# Reading a nanobody interface with a high-potential iron-sulfur protein

The target, a high-potential iron-sulfur protein from Chitinibacteraceae: MPTRRTFLLQTLPAASLAMVLARVVRAEDPLLAESDPDAIKLSYVADASKVDKARHPSYAAGQRCDTCELYNPPANSATGACSLIKGKQVAGAGWCDQYVP

The starting nanobody: EVQLVESGGGLVQPGGSLRLSCAASGFTFSVNVMSWVRQAPGKGLEWVADIYLKGNLIYYVDSVKGRFTISRDNAKKSLYLQMNSLRAEDTAVYYCARNNQDRDSDEYFDHRGQGTLVTVSS

Co-folded model of the target and the binder:
């Protein structure tokens, strides 16, 4: 079944207009907290500049979620989806130990 | 098309060892979490192990810890399971599975292979 946002493209009589209006409000997925078990599993931090290089010797400057192959943000957003995380967003400035350039 | 092909199963005595292999094709293997799952005769699927993209994050079901080792070779698009100290209760069809990356899906896996039979018997 398509998502409710596909119904915004249908222009029909007044009853259809009420259905379109019901679709316009949608909450964003929550931001992944560093304390979340999913974040801890991946050694995720919301700010890559705070990565502990001693614990993560593979870390290099420039590695961030927003330069990671698995990152898929909405347009012009500082947060976005990551393929390894269900139901939550990650910070574009963040990092995890599964980074893929 | 996504394909996962398991091999290396067979008949082995208790205490023995086997190494399972899984050849992957039709997707970018190196960016997927991969799993081994198994199905004993007359039972449901049991998760055995997960391995993350770099091969450094690994999780096992308690019953196989210390005996089984999951590994991957991203250059060869291959997943492995080294099974040592095998027991009769390890008898099952073993499947290579790709973890589901669809954030809206409730399914843990989105693809699995045909399986390879491991029989542990005297």
């Amino acid at each position: 079944m398509p998502t409710r946002r596909t119904f915004l493209l249908q222009t029909l009589p007044a009853a259809s207009l009420a259905m379109v209006l019901a679709r316009v409000v949608r909450a964003e997925d929550p931001l992944l907290a560093e304390s979340d078990p999913d974040a801890i599993k991946l050694s995720y931090v919301a700010d890559a500049s705070k990565v502990d290089k001693a614990r993560h010797p593979s870390y290099a400057a420039g590695q961030r979620c927003d330069t990671c192959e698995l990152y898929n943000p909405p347009a012009n957003s500082a947060t976005g989806a990551c393929s390894l995380i269900k139901g939550k967003q990650v910070a574009g400035a963040g990092w995890c130990d599964q980074y893929v350039p | 098309e996504v394909q996962l092909v398991e091999s290396g199963g067979g008949l082995v005595q208790p205490g023995g060892s086997l190494r399972l292999s899984c050849a992957a094709s039709g997707f970018t293997f190196s960016v997927n979490v991969m799993s081994w799952v198994r199905q004993a005769p007359g039972k449901g699927l049991e998760w055995v192990a997960d391995i993350y993209l770099k091969g450094n994050l690994i999780y096992y079901v308690d019953s196989v810890k210390g005996r089984f080792t999951i590994s991957r070779d991203n250059a060869k698009k291959s997943l492995y399971l080294q099974m040592n100290s095998l027991r009769a209760e390890d008898t099952a069809v073993y499947y290579c599975a790709r973890n589901n990356q669809d954030r809206d899906s409730d399914e843990y896996f989105d693809h699995r292979g045909q399986g390879t039979l491991v029989t542990v018997s005297s």

The site consists mostly of loops. The nanobody's CDR1 sits by target V100, while CDR2 meets target D97 and Q98 and the helical residues K41 and L42. CDR3 follows the target loop from A81 to K88 and reaches D29. Numbering is sequential along each chain, rather than by an antibody scheme.

All structures and binding effects here are computed predictions, and none has been measured. The variants form a ranked series in which each step is compared with the parent sequence, the best design so far. Mutations are always in the nanobody and come in pairs, so individual effects are usually uncertain.

## Along the target backbone

Step 1 combines K54M in CDR2 with N100Q in CDR3, and predicted binding is reduced. In the parent sequence, K54 hydrogen-bonds to the backbone of target D97, which a methionine side chain cannot do in the same way, and the N100 backbone bonds to target K86. The variant cannot be placed reliably on the target, so the cause stays open. The starting sequence is kept.

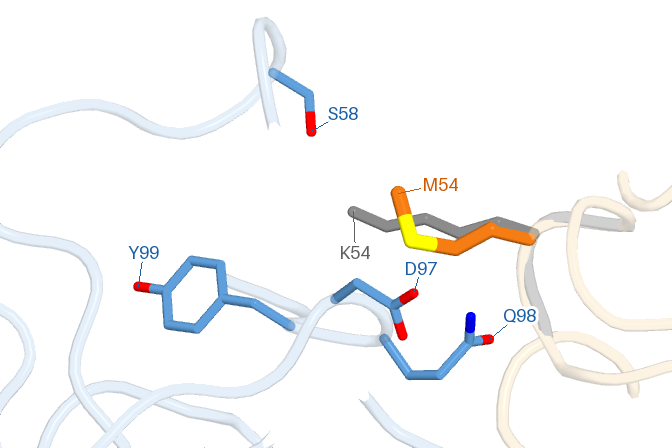
K54M overlaid on the parent pose near target D97, Q98 and Y99, with the old side chain gray, the new one orange and target residues blue. Here and below, any dashes link polar atoms that lie close in one sampled model; only those that persist from model to model count as bonds in the text.

Step 2 makes V31I in CDR1 and R103F in CDR3, and predicted binding is greatly improved. R103 forms a salt bridge with target D29 and bonds to the K88 backbone. F103 trades these for broad packing against target R23, V25, D29, A81, G87 and K88, plus a backbone bond to G87, suggesting that this surface suits a flat ring. As the nanobody shifts, position 31 moves from target V100 to the nonpolar L70, which nanobody L53 now also touches. Both mutations are carried forward.

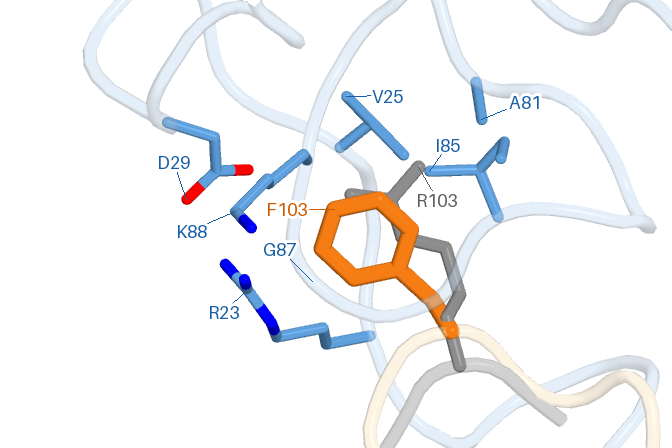
R103F among target R23, V25, D29, A81, G87 and K88, with the old nanobody overlaid on the new pose.

With K54H and F103Y, step 3 ranks better. The ring at 103 leaves target R23 and V25 but keeps its other packing partners, and the residue now hydrogen-bonds to target D29 and the K88 backbone. Tyrosine plausibly combines the packing of phenylalanine with some of the polar reach of arginine. H54 still rests on target Q98 and bonds to the Y99 backbone, though lysine's bonds to D97 and Q98 are gone. In the adjusted pose, I31 touches both target L70 and V100. This becomes the parent sequence.

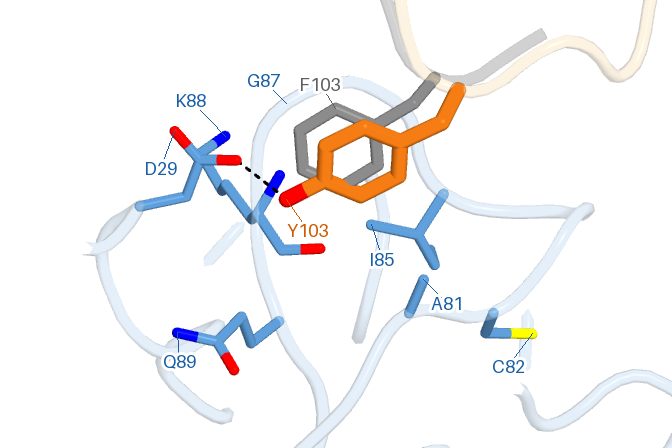
F103Y beside target D29, A81, G87 and K88.

## The helix face and the loop under CDR3

Step 4, L57F with Y103A, is predicted to be severely damaging. In the parent sequence, L57 lies against target K41, and Y103 spans target D29 and the loop around G87. Alanine has neither the ring nor the hydroxyl used there, and phenylalanine adds bulk by the helix. Either could matter, but the model finds no dependable arrangement for the complex. Neither is kept.

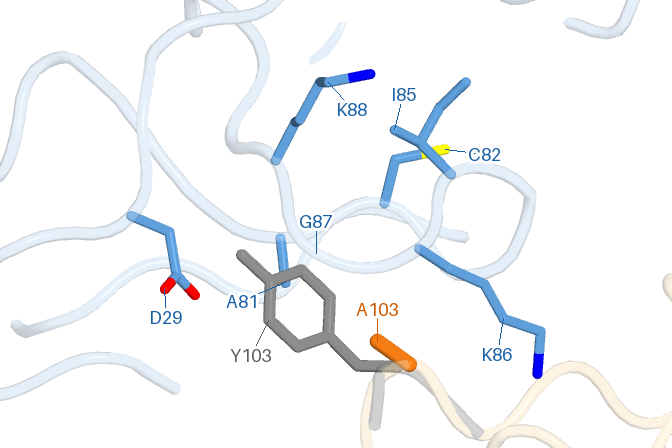
Y103A overlaid on the parent pose near target D29, A81, G87 and K88.

Y52F and Q101R make step 5 less likely to bind, by the model. F52 retains the packing against target K41, L42 and Q98, but without a hydroxyl it loses the hydrogen bond to K41. R101 touches and bonds to target S83 just as glutamine does. Elsewhere, I31 leaves target L70 and the S105 backbone releases target K86. These losses may outweigh some new CDR2 packing, and the parent sequence stands.

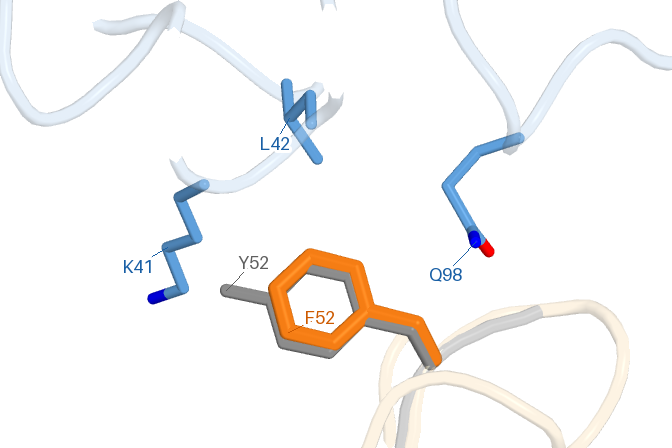
Y52F against target K41, L42 and Q98.

Step 6 pairs L57F with S105G, and predicted binding is sharply reduced. S105 bonds to target K86 through its backbone, which glycine could also do, although it might loosen CDR3. No trustworthy pose is available to check this. L57F has now appeared in two poor variants, hinting that a ring is an awkward replacement for leucine beside target K41. The pair is dropped.

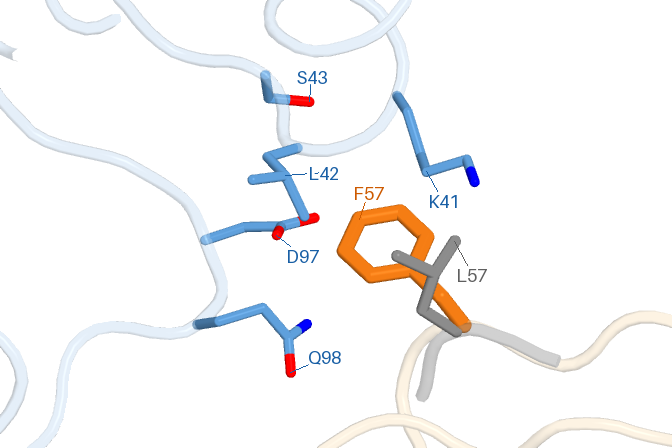
L57F overlaid on the parent pose near target K41, L42, D97 and Q98.

In step 7, N56G and Q101R rank far worse. N56 hydrogen-bonds to target Q98, whereas glycine makes no lasting contact. R101 again preserves the interactions with target S83, while the nanobody shifts and S105 loses its bond to target K86. Removing the amide at 56 is a plausible cost, though arginine may contribute. The parent sequence is unchanged.

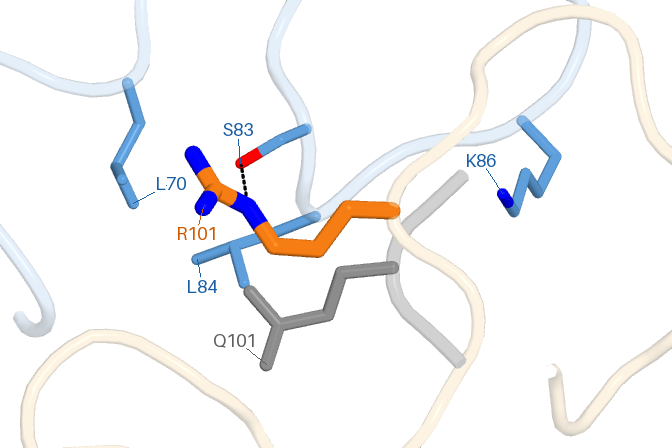
Q101R near target L70, S83, L84 and K86.

Step 8 introduces L53Y and Y103W, a pair predicted to be strongly deleterious. L53 sits against target L70 and L84, a natural match for an aliphatic side chain, and its backbone bonds to target Q98. Tyrosine may crowd that spot, while tryptophan at 103 is larger than tyrosine and lacks its hydroxyl for target D29. The variant's placement is too uncertain to confirm either idea, and it is set aside.

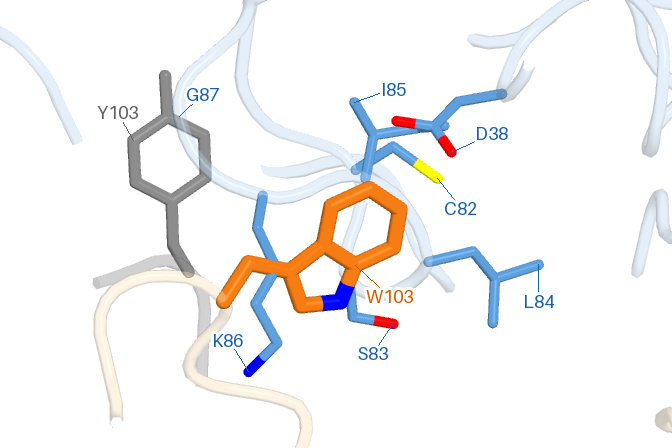
Y103W overlaid on the parent pose near target D38 and the loop from C82 to G87.

## Around the target's C-terminal loop

Step 9 makes I31T and H54K, and predicted binding is reduced. The smaller, more polar T31 touches target L70 but no longer V100. K54 exchanges histidine's bond to the target Y99 backbone for bonds to D97 and Q98, and Q101 loses its bond to target S83. Since lysine remains well connected, thinner packing at 31 may be part of the cost. Neither mutation is retained.

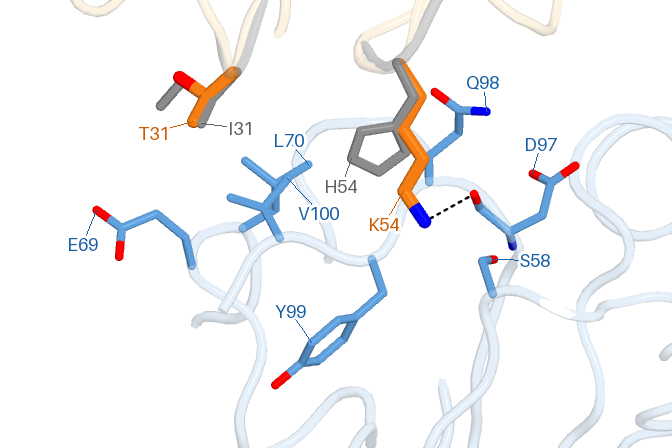
H54K and I31T near target L70 and D97 through V100, with the old nanobody overlaid on the new pose.

Step 10, H54K with N99E, is much less likely to bind, by the model. K54 makes the same exchange as in step 9. Nanobody N99 has no stable target partner, but E99 forms a salt bridge with target R4, and in the shifted pose nanobody Y108 meets target F7. These apparently favorable additions do not explain the result. The parent sequence stays.

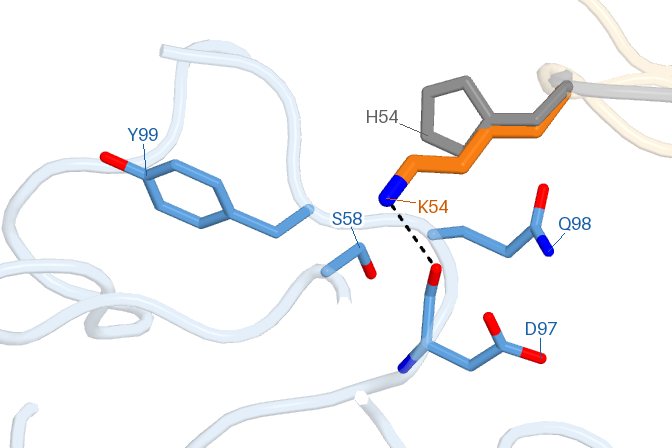
H54K near target S58, D97, Q98 and Y99, with the old nanobody overlaid on the new pose.

## CDR2 between target K41 and Q98

Step 11 combines L57D with Y59F and is predicted to be beneficial. Position 57 gives up packing against target K41 to hydrogen-bond with Q98, despite bringing a negative charge near target D97. F59 leans on target K41 as tyrosine does. Nearby, L53 gains packing against target Q98 and N56 gains a bond to the D97 backbone, while Y52 and Q101 lose their bonds to target K41 and S83, respectively. A closer network around Q98 may compensate for those losses and the repulsion. Both mutations enter the parent sequence.

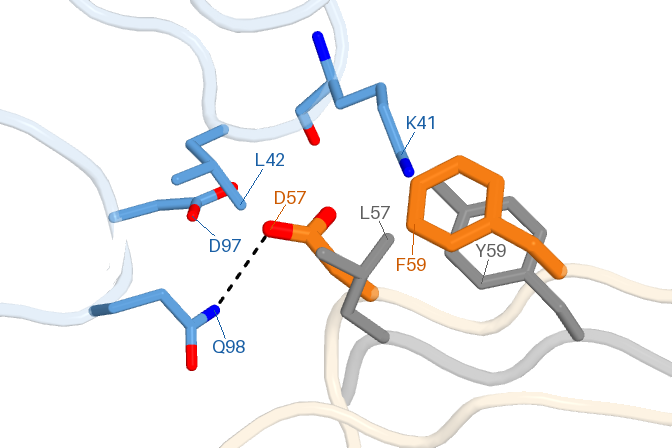
L57D and Y59F beside target K41, L42, D97 and Q98.

With Y52F and D57Y, step 12 ranks far worse. F52 keeps the packing against target L42 and Q98 and adds K41. Y57 removes the charge repulsion, lies against target K41, L42 and D97, and bonds to S43 and D97. Aspartate's bond to target Q98 is lost, but the contacts otherwise offer little explanation for so large a drop. A busier interface need not be a better one, and the pair is discarded.

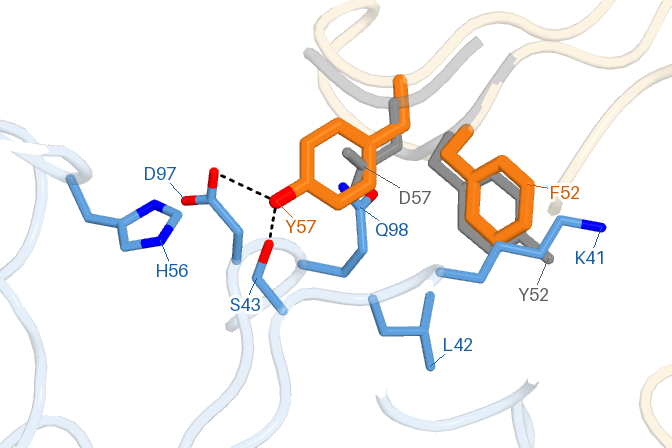
D57Y and Y52F near target K41, L42, S43, D97 and Q98.

## CDR3 beside target K86

Step 13, Y52F with Y103R, is predicted to be damaging. F52 preserves the contacts with target L42 and Q98. R103 only grazes target K86, giving up tyrosine's packing and hydrogen bonds without recovering the starting salt bridge to D29. The nanobody shifts, and Q101 comes away from target S83. The visible losses point toward CDR3, and the parent sequence is retained.

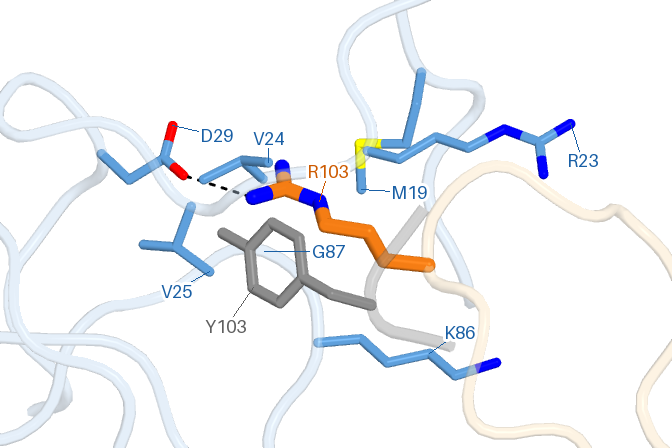
Y103R near target R23, D29, K86 and G87, with the old nanobody overlaid on the new pose.

N100G and Y103P reduce predicted binding in step 14. G100 keeps the bond to target K86, as expected of an interaction made by the backbone. In a shifted pose, P103 merely brushes target R23, K86 and G87. Proline probably cannot cover the surface that tyrosine does, and both mutations could alter the loop's shape. Neither is carried forward.

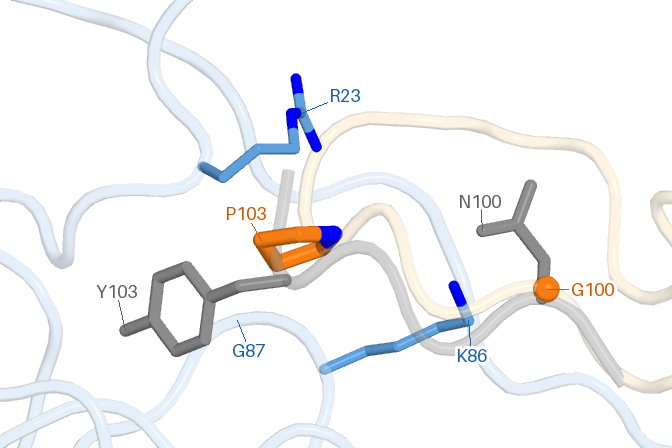
Y103P and N100G near target R23, K86 and G87, with the old nanobody overlaid on the new pose.

## CDR2 positions 56 and 59

Step 15 makes N56G and F59Y, and predicted binding is greatly reduced. Y59 stays against target K41 and adds a bond to its backbone. Glycine, however, gives up asparagine's bonds to target Q98 and the D97 backbone. This echoes step 7 with a different partner mutation, strengthening the inference that N56 matters. The parent sequence stands.

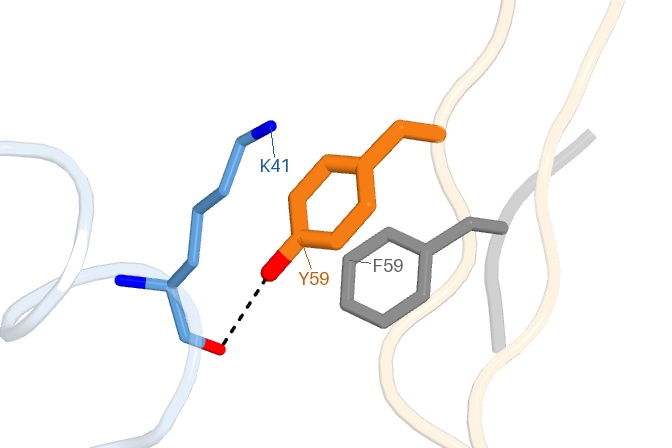
F59Y beside target K41.

Step 16 pairs N56Y with F59Y and ranks worse. Y59 behaves as in step 15. Y56 rests against target D97 and keeps a bond to its backbone, but loses the bond to Q98. Because the two variants differ only at 56, tyrosine appears less costly there than glycine, perhaps because it does part of asparagine's job. This pair is also dropped.

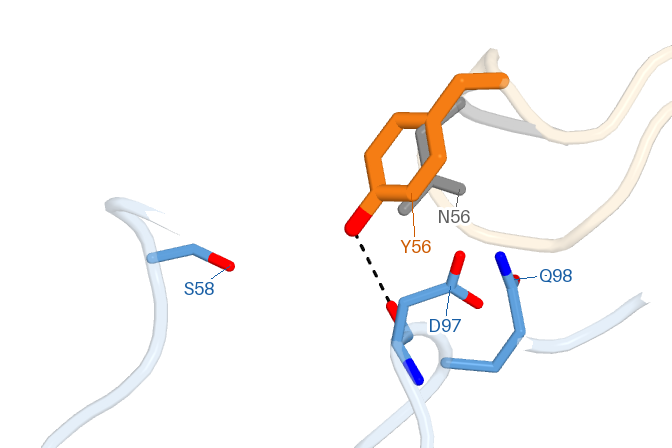
N56Y near target S58, D97 and Q98.

## What this target wants

The best design is the step 11 variant, which carries V31I, K54H, L57D, Y59F and R103Y. It ranks far better than the start, and its interface is predicted with confidence.

Its sequence: EVQLVESGGGLVQPGGSLRLSCAASGFTFSINVMSWVRQAPGKGLEWVADIYLHGNDIFYVDSVKGRFTISRDNAKKSLYLQMNSLRAEDTAVYYCARNNQDYDSDEYFDHRGQGTLVTVSS

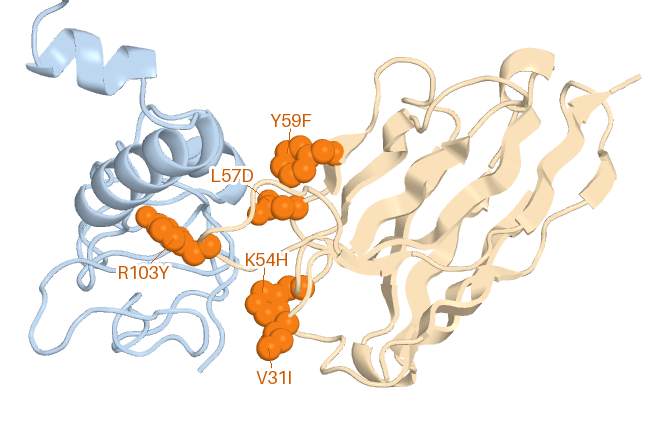
The final complex, with the target pale blue, the nanobody pale orange and side chains that differ from the start as orange spheres.

The predictions favor a CDR2 that surrounds target Q98. Y52, L53 and H54 supply packing, while short polar side chains, N56 and D57, supply hydrogen bonds. On either side, the nonpolar I31 covers target L70 and V100, and an aromatic ring at 59 rests on target K41.

In CDR3, they favor a single aromatic ring at 103. Tyrosine can lie along target A81, G87 and K88 while bonding to D29. Nanobody Q101 rests on target S83, and positions 100, 102 and 105 hold target K86 through their backbones, so loop shape probably matters there.

The predictions argue against glycine at 56, aromatic bulk at 57, and small, charged or oversized replacements at 103. Every variant with Y52F also ranks worse, though the contacts show no consistent reason. These preferences come from paired mutations, so they best support a general aim: preserve the network around target Q98 and the ring at nanobody position 103 before adding contacts elsewhere.